The target was a GNAT family acetyltransferase from Eubacteriales.

Target sequence: MSVDIRICSSQSDIEAIARLANEIWQEHFTPIIGAGQVAYMVEKFQSVHAIADAVNNQGYRYYMAFENGELIGYCGVQPQQNELFLSKLYLRKDCRGRGISKQLLAEAVAYCKQLGHPSIYLTVNKHNDNTIAIYQRMGFTIDDAVVSDIGNGYVMDDYIMRLLIGKRGK

Starting binder: QLLSFSEVFGELVRMFEEGKSNEEILDFLKEQEVSQEDVYKMREIMRAFGPNNELAKRYQDFFAKQ

The two are predicted to dock like this:
């Protein structure tokens, strides 16, 4: 089965992303925060309105992965001054481990080259070993560590992970 | 009486929506004896849900250095 990847461009595309996002997050987060809280969060953060605003007003681009006409994954990227931010990369649970995330990333790489930016970056909590390992297998490296003291003895520790876009070599 | 993880998370989201100050939110987390690990976990759940909107900008300000 081949996977077809294209750019989110229509209202129906935005609606499809919103539906898949709800499916993914209900599966992942209902055991942790409860179905009601997940539904609330999806409505607040991944509503059609929120995705449309990201695309229309904040410079986001979404790539959509389709198999047999069904949306099975997506990623969101945002051009910044001198780099491309990788905001989201999600696959339906039964579609993981098949190299589809690398195909979505390849579209982001092509876009980064088109923009003339030297790198794609993301942020991840330094304790999220699984996510870090996934991105390392896709060619990202840990570029920086950022520690933020948020108060009352609490800190946030993040890695900046970066994929260099080279013409040849590094 | 301490709240469960899911109850703390729900209250945190509500406090963000209500425009509570960072100080008020931090006081709540401390009062509920929320561990550093659970703060990381709650932030990661919120990060997974965002795209940019008013609520996402608010929690990003709270959890991340600008």
């Amino acid at each position: 089965m081949s996977v077809d990847i294209r750019i989110c461009s229509s209202q129906s595309d935005i609606e499809a992303i919103a539906r898949l996002a709800n499916e993914i997050w209900q599966e992942h987060f209902t055991p942790i925060i409860g179905a009601g809280q997940v539904a609330y969060m999806v409505e607040k953060f991944q509503s059609v309105h929120a995705i449309a605003d990201a695309v229309n007003n904040q410079g986001y681009r979404y790539y959509m992965a389709f198999e047999n006409g069904e949306l099975i994954g997506y990623c969101g990227v945002q051009p910044q001054q001198n780099e491309l931010f990788l905001s989201k990369l999600y696959l339906r649970k039964d579609c993981r481990g098949r190299g589809i995330s690398k195909q979505l990333l390849a579209e982001a790489v092509a876009y980064c080259k088109q923009l003339g930016h030297p790198s794609i970056y993301l942020t991840v909590n330094k304790h999220n070993d699984n996510t870090i390992a996934i991105y390392q297998r896709m060619g990202f490296t840990i570029d920086d560590a950022v520690v933020s003291d948020i108060g009352n003895g609490y800190v946030m520790d993040d890695y900046i992970m970066r994929l260099l876009i080279g013409k040849r070599g590094k | 009486q301490l709240l469960s993880f899911s109850e703390v998370f729900g209250e945190l989201v509500r406090m963000f929506e209500e425009g509570k100050s960072n100080e008020e939110i931090l006081d709540f987390l401390k009062e509920q004896e929320v561990s550093q690990e659970d703060v990381y976990k709650m932030r990661e759940i919120m990060r997974a849900f965002g795209p940019n909107n008013e609520l996402a900008k608010r929690y990003q300000d709270f959890f991340a250095k600008q």

All structures and outcomes here were computed, by predicting each complex and scoring its interface, rather than measured.

## Design 1: V39L

V39L ranked higher than the starting binder and became the running best. In the binder's third helix, valine had rested against target Y154 and M156, and leucine kept both partners. Its extra carbon may have filled this hydrophobic spot more fully, and leucine generally suits a helix better than valine does.

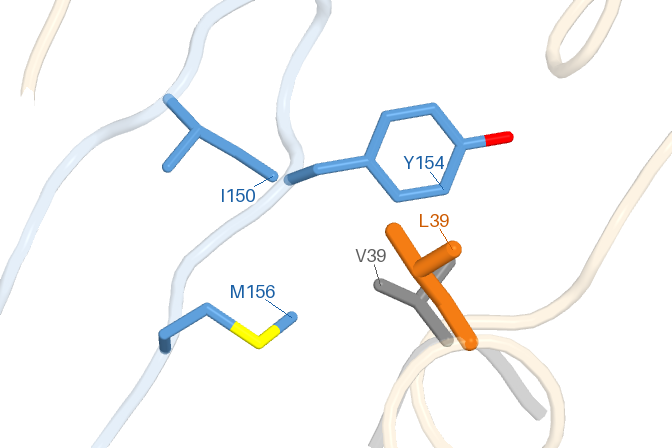
V39L beside target I150, Y154 and M156, with the old side chain gray, the new one orange and target residues blue. In every panel, a dashed line is a polar contact in that particular model; the discussion ignores those that don't recur across predictions.

## Design 2: Q36N+P51G

With Q36N+P51G the modelled interface improved, and both mutations were carried forward. The shorter N36 did what glutamine had done, touching target Y154 and V155 and hydrogen-bonding to the V155 backbone. Loop position 51 only grazed the target as either residue. Glycine may have let the loop relax, as nearby binder F49 gained contact with target V38, but neither mutation was tested alone.

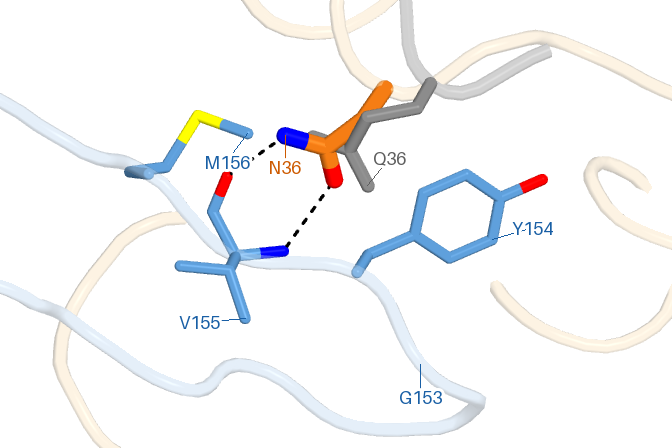
Q36N with target G153, Y154, V155 and M156.

## Design 3: L26A

L26A scored far below the running best. From the second helix, leucine had lain against target G151, N152 and Y154. Alanine kept its backbone hydrogen bond and contact with N152 but reached neither of the others, suggesting that a methyl group was too small to support this stretch of the target.

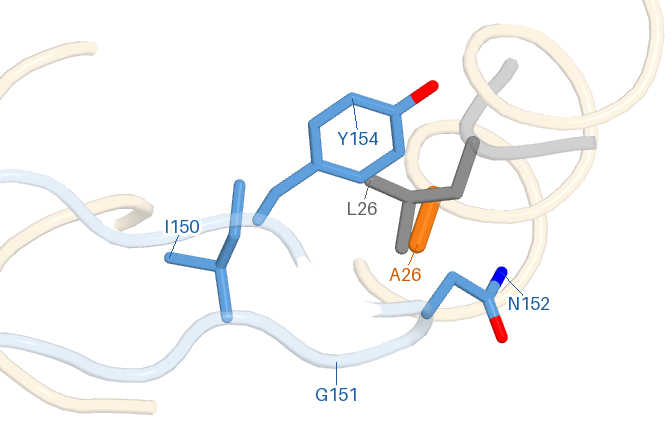
L26A with target I150, G151, N152 and Y154.

## Design 4: L39M+I45K+M46I

L39M+I45K+M46I ranked far lower, and the complex could not be placed with confidence. Binder L39 had touched target Y154 and M156, I45 had met target F29 and I33, and M46 had only brushed target M41. A charged lysine on the hydrophobic patch of F29 and I33 was a plausible cause, though the other mutations may have contributed.

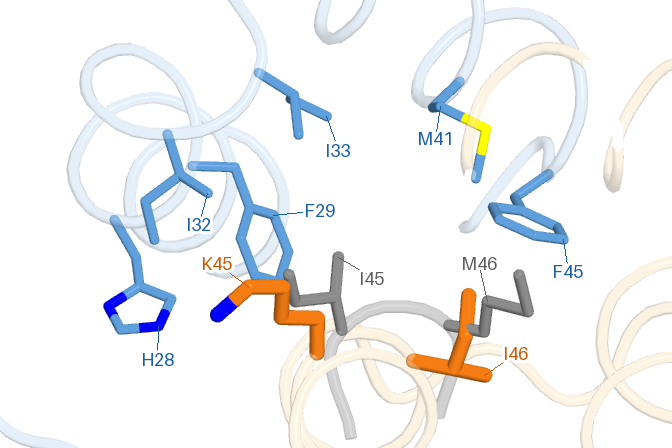
I45K and M46I with target H28, F29, I32, I33, M41 and F45.

## Design 5: F49R+F63Y+A64D

F49R+F63Y+A64D was inferior by the score. Binder F49 had nestled among target W25, F29, V38, M41, V42 and F45. Arginine added hydrogen bonds to target N22 and the F45 backbone but lost F29 and V38, probably a poor trade in so nonpolar a pocket. In the fourth helix, Y63 kept target M156 but lost I150, and D64 found no steady partner.

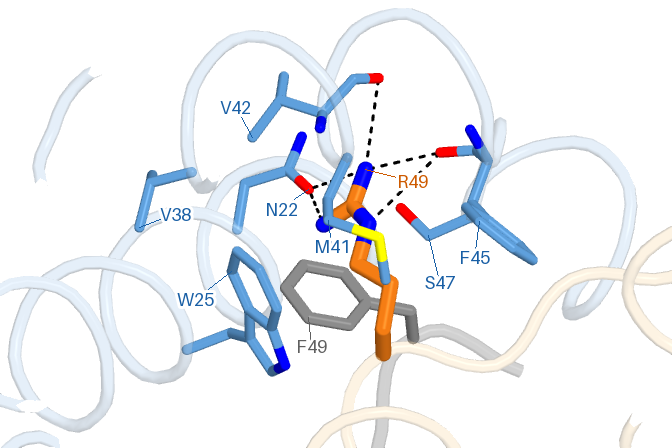
F49R with target N22, W25, V38, M41, V42, F45 and S47.

## Design 6: Y40R+E44D+L55F

Y40R+E44D+L55F was expected to enhance affinity and became the running best. Binder Y40 had touched target N125 and M156 and hydrogen-bonded to D158. Arginine kept M156, formed a salt bridge with target D157, and hydrogen-bonded to H127 and the V155 backbone. Binder E44 had lacked a steady partner, whereas D44 hydrogen-bonded to target N125. F55 met target K44 and F45, as leucine had.

Elsewhere, binder R47 gained a salt bridge with target D158. Better pairing with this acidic strand may have helped, but no mutation could be credited separately.

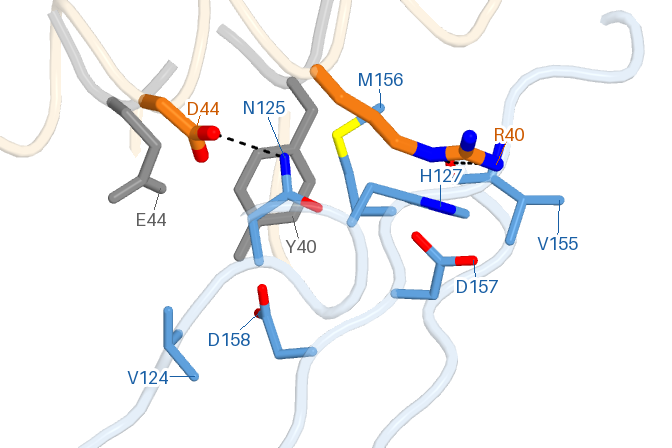
Y40R and E44D with target V124, N125, H127, V155, M156, D157 and D158.

## Design 7: K30S+R43K

K30S+R43K ranked level with the running best and was not kept. Binder K30 had hydrogen-bonded to the backbone of target N152, and serine also bonded to that residue. K43 preserved arginine's contact with target M156 and its salt bridge to D158, so both replacements appeared to do the old jobs.

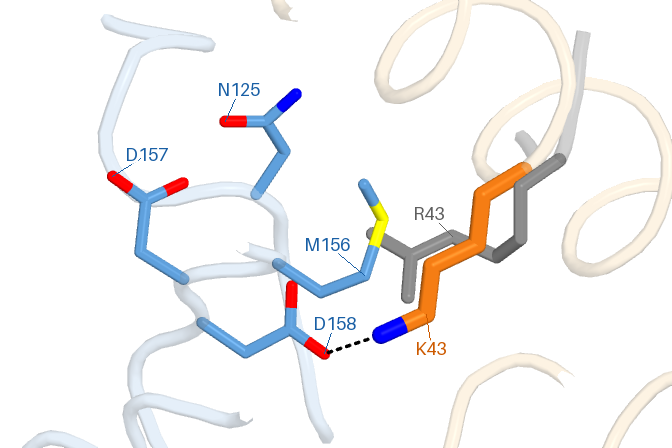
R43K with target N125, M156, D157 and D158.

## Design 8: S6L+N36H

The modelled interface deteriorated with S6L+N36H. In the first helix, L6 touched target I33 just as serine had. H36 retained asparagine's contacts and added a hydrogen bond to the backbone of target G153, while binder K30 lost its bond to target N152. These small changes did not clearly explain the decline.

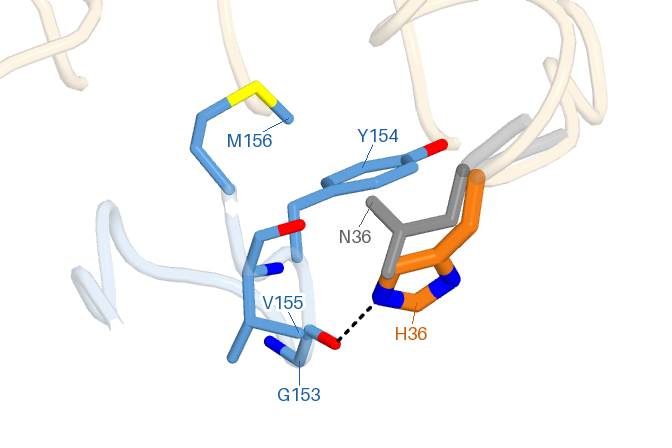
N36H with target G153, Y154, V155 and M156.

## Design 9: E17D+K30S+R43K

E17D+K30S+R43K scored about the same as the running best, which stayed in place. S30 and K43 behaved as in design 7. The shorter D17 lay less closely along target K44 than glutamate had, but kept the salt bridge to it and the hydrogen bond to target Y40. Either acid seemed adequate here.

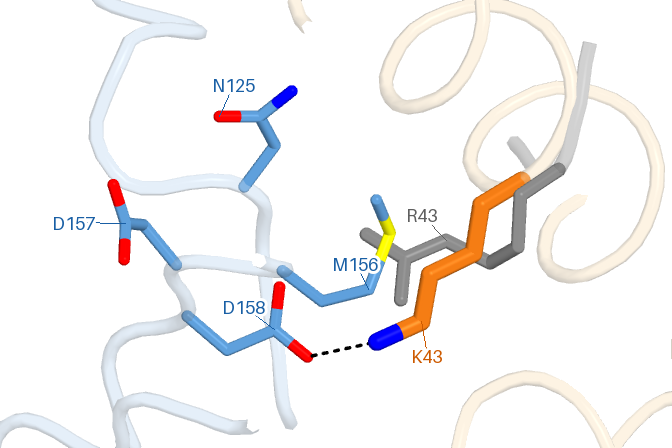
R43K with target N125, M156, D157 and D158.

## Design 10: E17L+F49R

E17L+F49R was expected to reduce affinity greatly. Leucine could not reproduce glutamate's bonds to target Y40 and K44, and touched target F45 instead. R49 retained only target W25 from the pocket that phenylalanine had filled. A charge pair and a hydrophobic anchor were lost together, so their shares of the damage remained unknown.

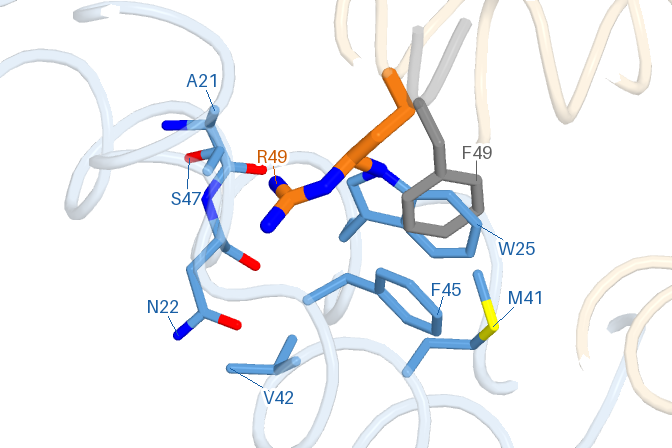
F49R with target A21, N22, W25, M41, V42, F45 and S47.

## Design 11: F55Y+A56S+F62L

F55Y+A56S+F62L was far inferior by the score. All three positions lay in the fourth helix. Y55 kept target F45 but lost K44, S56 only skimmed the F45 ring that alanine had rested on, and L62 hardly reached target I150, phenylalanine's former partner. Making this face more polar and partly smaller probably loosened its fit.

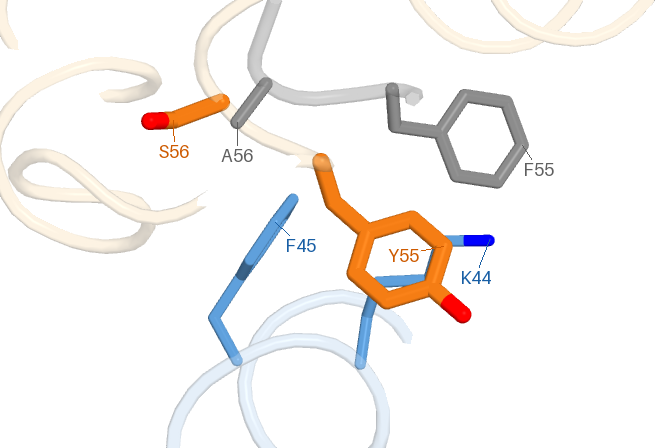
F55Y and A56S with target K44 and F45, the old binder overlaid on the new pose.

## Design 12: G10N

G10N left the ranking essentially unchanged and was not adopted. Glycine in the first helix had scarcely met target Q37. Asparagine made proper contact with it, while binder F5 lost target I33. The site apparently had room for a side chain but offered little in return.

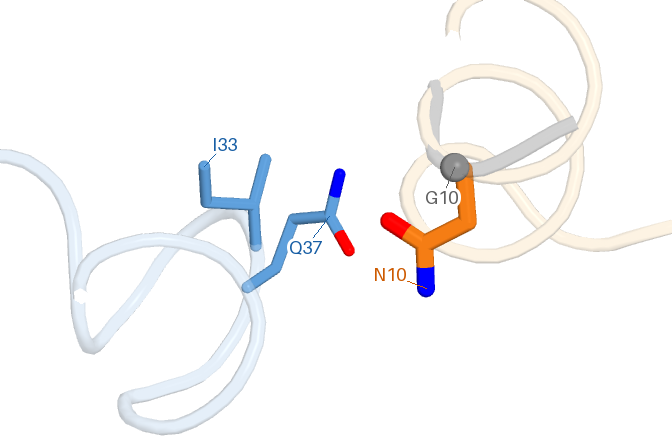
G10N with target I33 and Q37.

## Design 13: L29K+F62L

L29K+F62L scored far below the running best, and the binder shifted on the target. Binder L29 had leaned on target Y154 and made a backbone hydrogen bond to it, and F62 had covered target I150. Neither replacement held a steady contact, and binder L26 lost its hold on target G151 and N152 as well. Both hydrophobic residues may have helped seat this segment of the target.

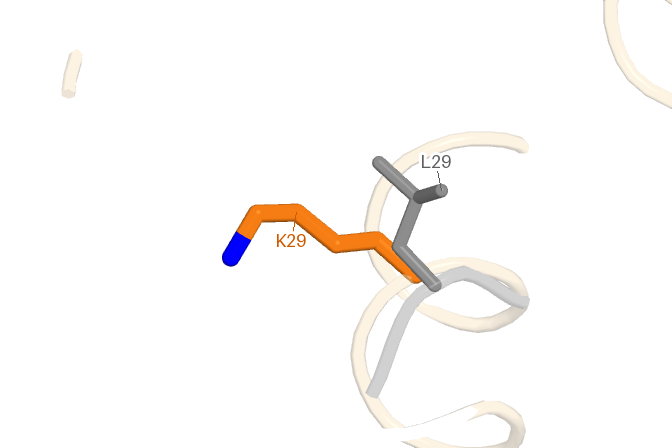
L29K, with the old binder overlaid on the new pose and no target residue near enough to draw.

## Design 14: K30A

K30A ranked lower than the running best. Alanine lost lysine's hydrogen bond to the backbone of target N152 and only brushed Y154. Binder L26 also lost its backbone bond to N152. Since serine had been tolerated in designs 7 and 9, the position seemed to need a hydrogen-bonding group more than length or charge.

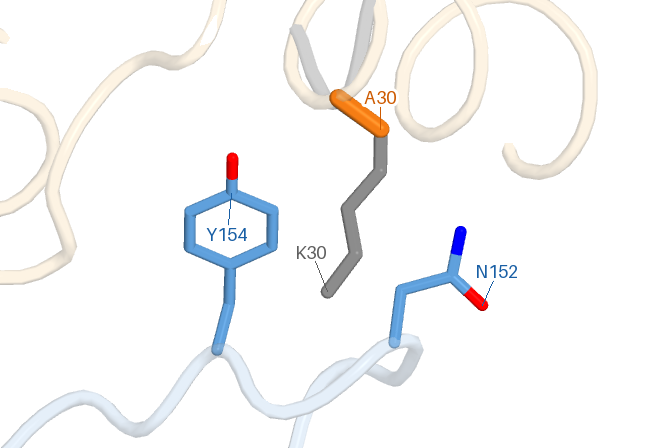
K30A with target N152 and Y154.

## Design 15: A48P

With A48P the modelled interface deteriorated. Alanine, late in the third helix, had touched target F29 and made backbone hydrogen bonds to W25 and K88. Proline kept only the K88 bond, and neighbouring binder F49 lost target F29 and V38. Proline's rigid ring and missing backbone NH probably distorted the helix beside that anchor.

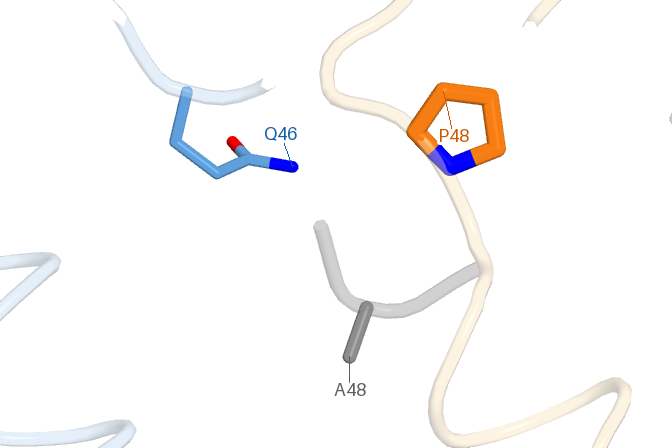
A48P with target Q46, the old binder overlaid on the new pose.

## Design 16: L29F+R40Y

L29F+R40Y scored on a par with the running best and was not carried forward. Binder F29 maintained both of leucine's interactions with target Y154. Binder Y40 replaced the salt bridge to target D157 with a hydrogen bond and still reached H127, V155 and M156. Arginine therefore did not appear essential, although phenylalanine, or new bonds from binder S6 to target I33 and Q37, could have masked a loss.

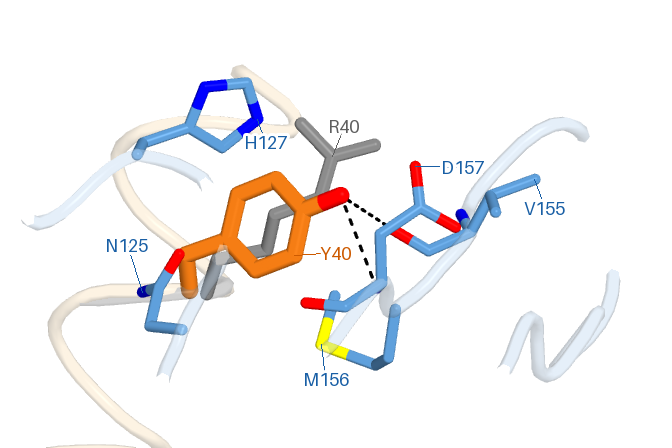
R40Y with target N125, H127, V155, M156 and D157.

## Design 17: G10S+L26A

G10S+L26A ranked far lower. S10 gained a hydrogen bond to target Q37, which glycine had only grazed. A26 kept leucine's partners, target G151 and N152, although binder K30 lost its bond to N152. The contacts explained little, but L26A alone had caused a similarly large drop, making the loss of leucine's bulk the likelier cause.

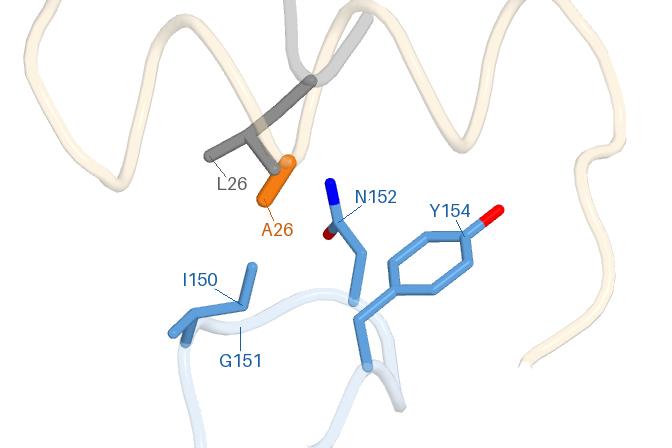
L26A with target I150, G151, N152 and Y154.

## Design 18: L29M+D44S+N53H

L29M+D44S+N53H was expected to reduce affinity sharply. M29 preserved leucine's interactions with target Y154. S44, however, lost aspartate's hydrogen bond to target N125, and H53 gave up the loop asparagine's bond to the backbone of target K44 for only glancing contacts. These polar losses were plausible causes, though neither was isolated.

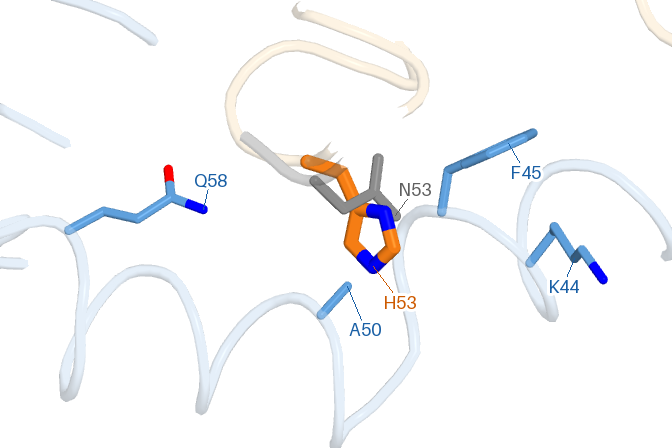
N53H with target K44, F45, A50 and Q58, the old binder overlaid on the new pose.

## What the predictions favored

The best binder overall was design 6, carrying Q36N+V39L+Y40R+E44D+P51G+L55F. It ranked far higher than the start, with a confidently predicted interface.

Final binder: QLLSFSEVFGELVRMFEEGKSNEEILDFLKEQEVSNEDLRKMRDIMRAFGGNNEFAKRYQDFFAKQ

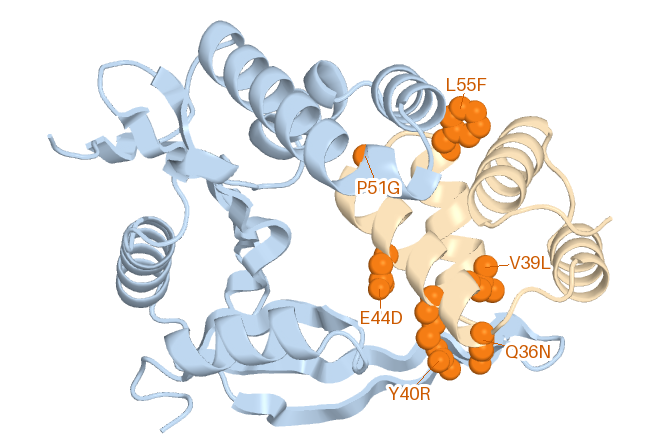
The whole final complex, with the target pale blue, the binder pale orange and side chains that differ from the start as orange spheres.

The predictions favored hydrophobic cover on two regions of the target. Along its helices, binder F49 filled the pocket around target W25, F29 and M41, binder I45 met target F29 and I33, and binder F55 and A56 lay against target F45. Across target I150 to M156, they favored leucine at binder 26 and 39, a large nonpolar residue at 29 and phenylalanine at 62.

Around these regions, they favored matched polar groups: an acid at binder 17 for target Y40 and K44, a hydrogen-bonding side chain at 30 for target N152, arginine or tyrosine at 40 for target D157, and a positive charge at 43 for target D158. Binder D44 and N53, bonded to target N125 and K44, also looked worth keeping.

The clearest changes to avoid, each tested alone, were alanine at binder 26 or 30 and proline at 48. Evidence from combined mutations also argued against charges at 29, 45 or 49 and against shrinking F62.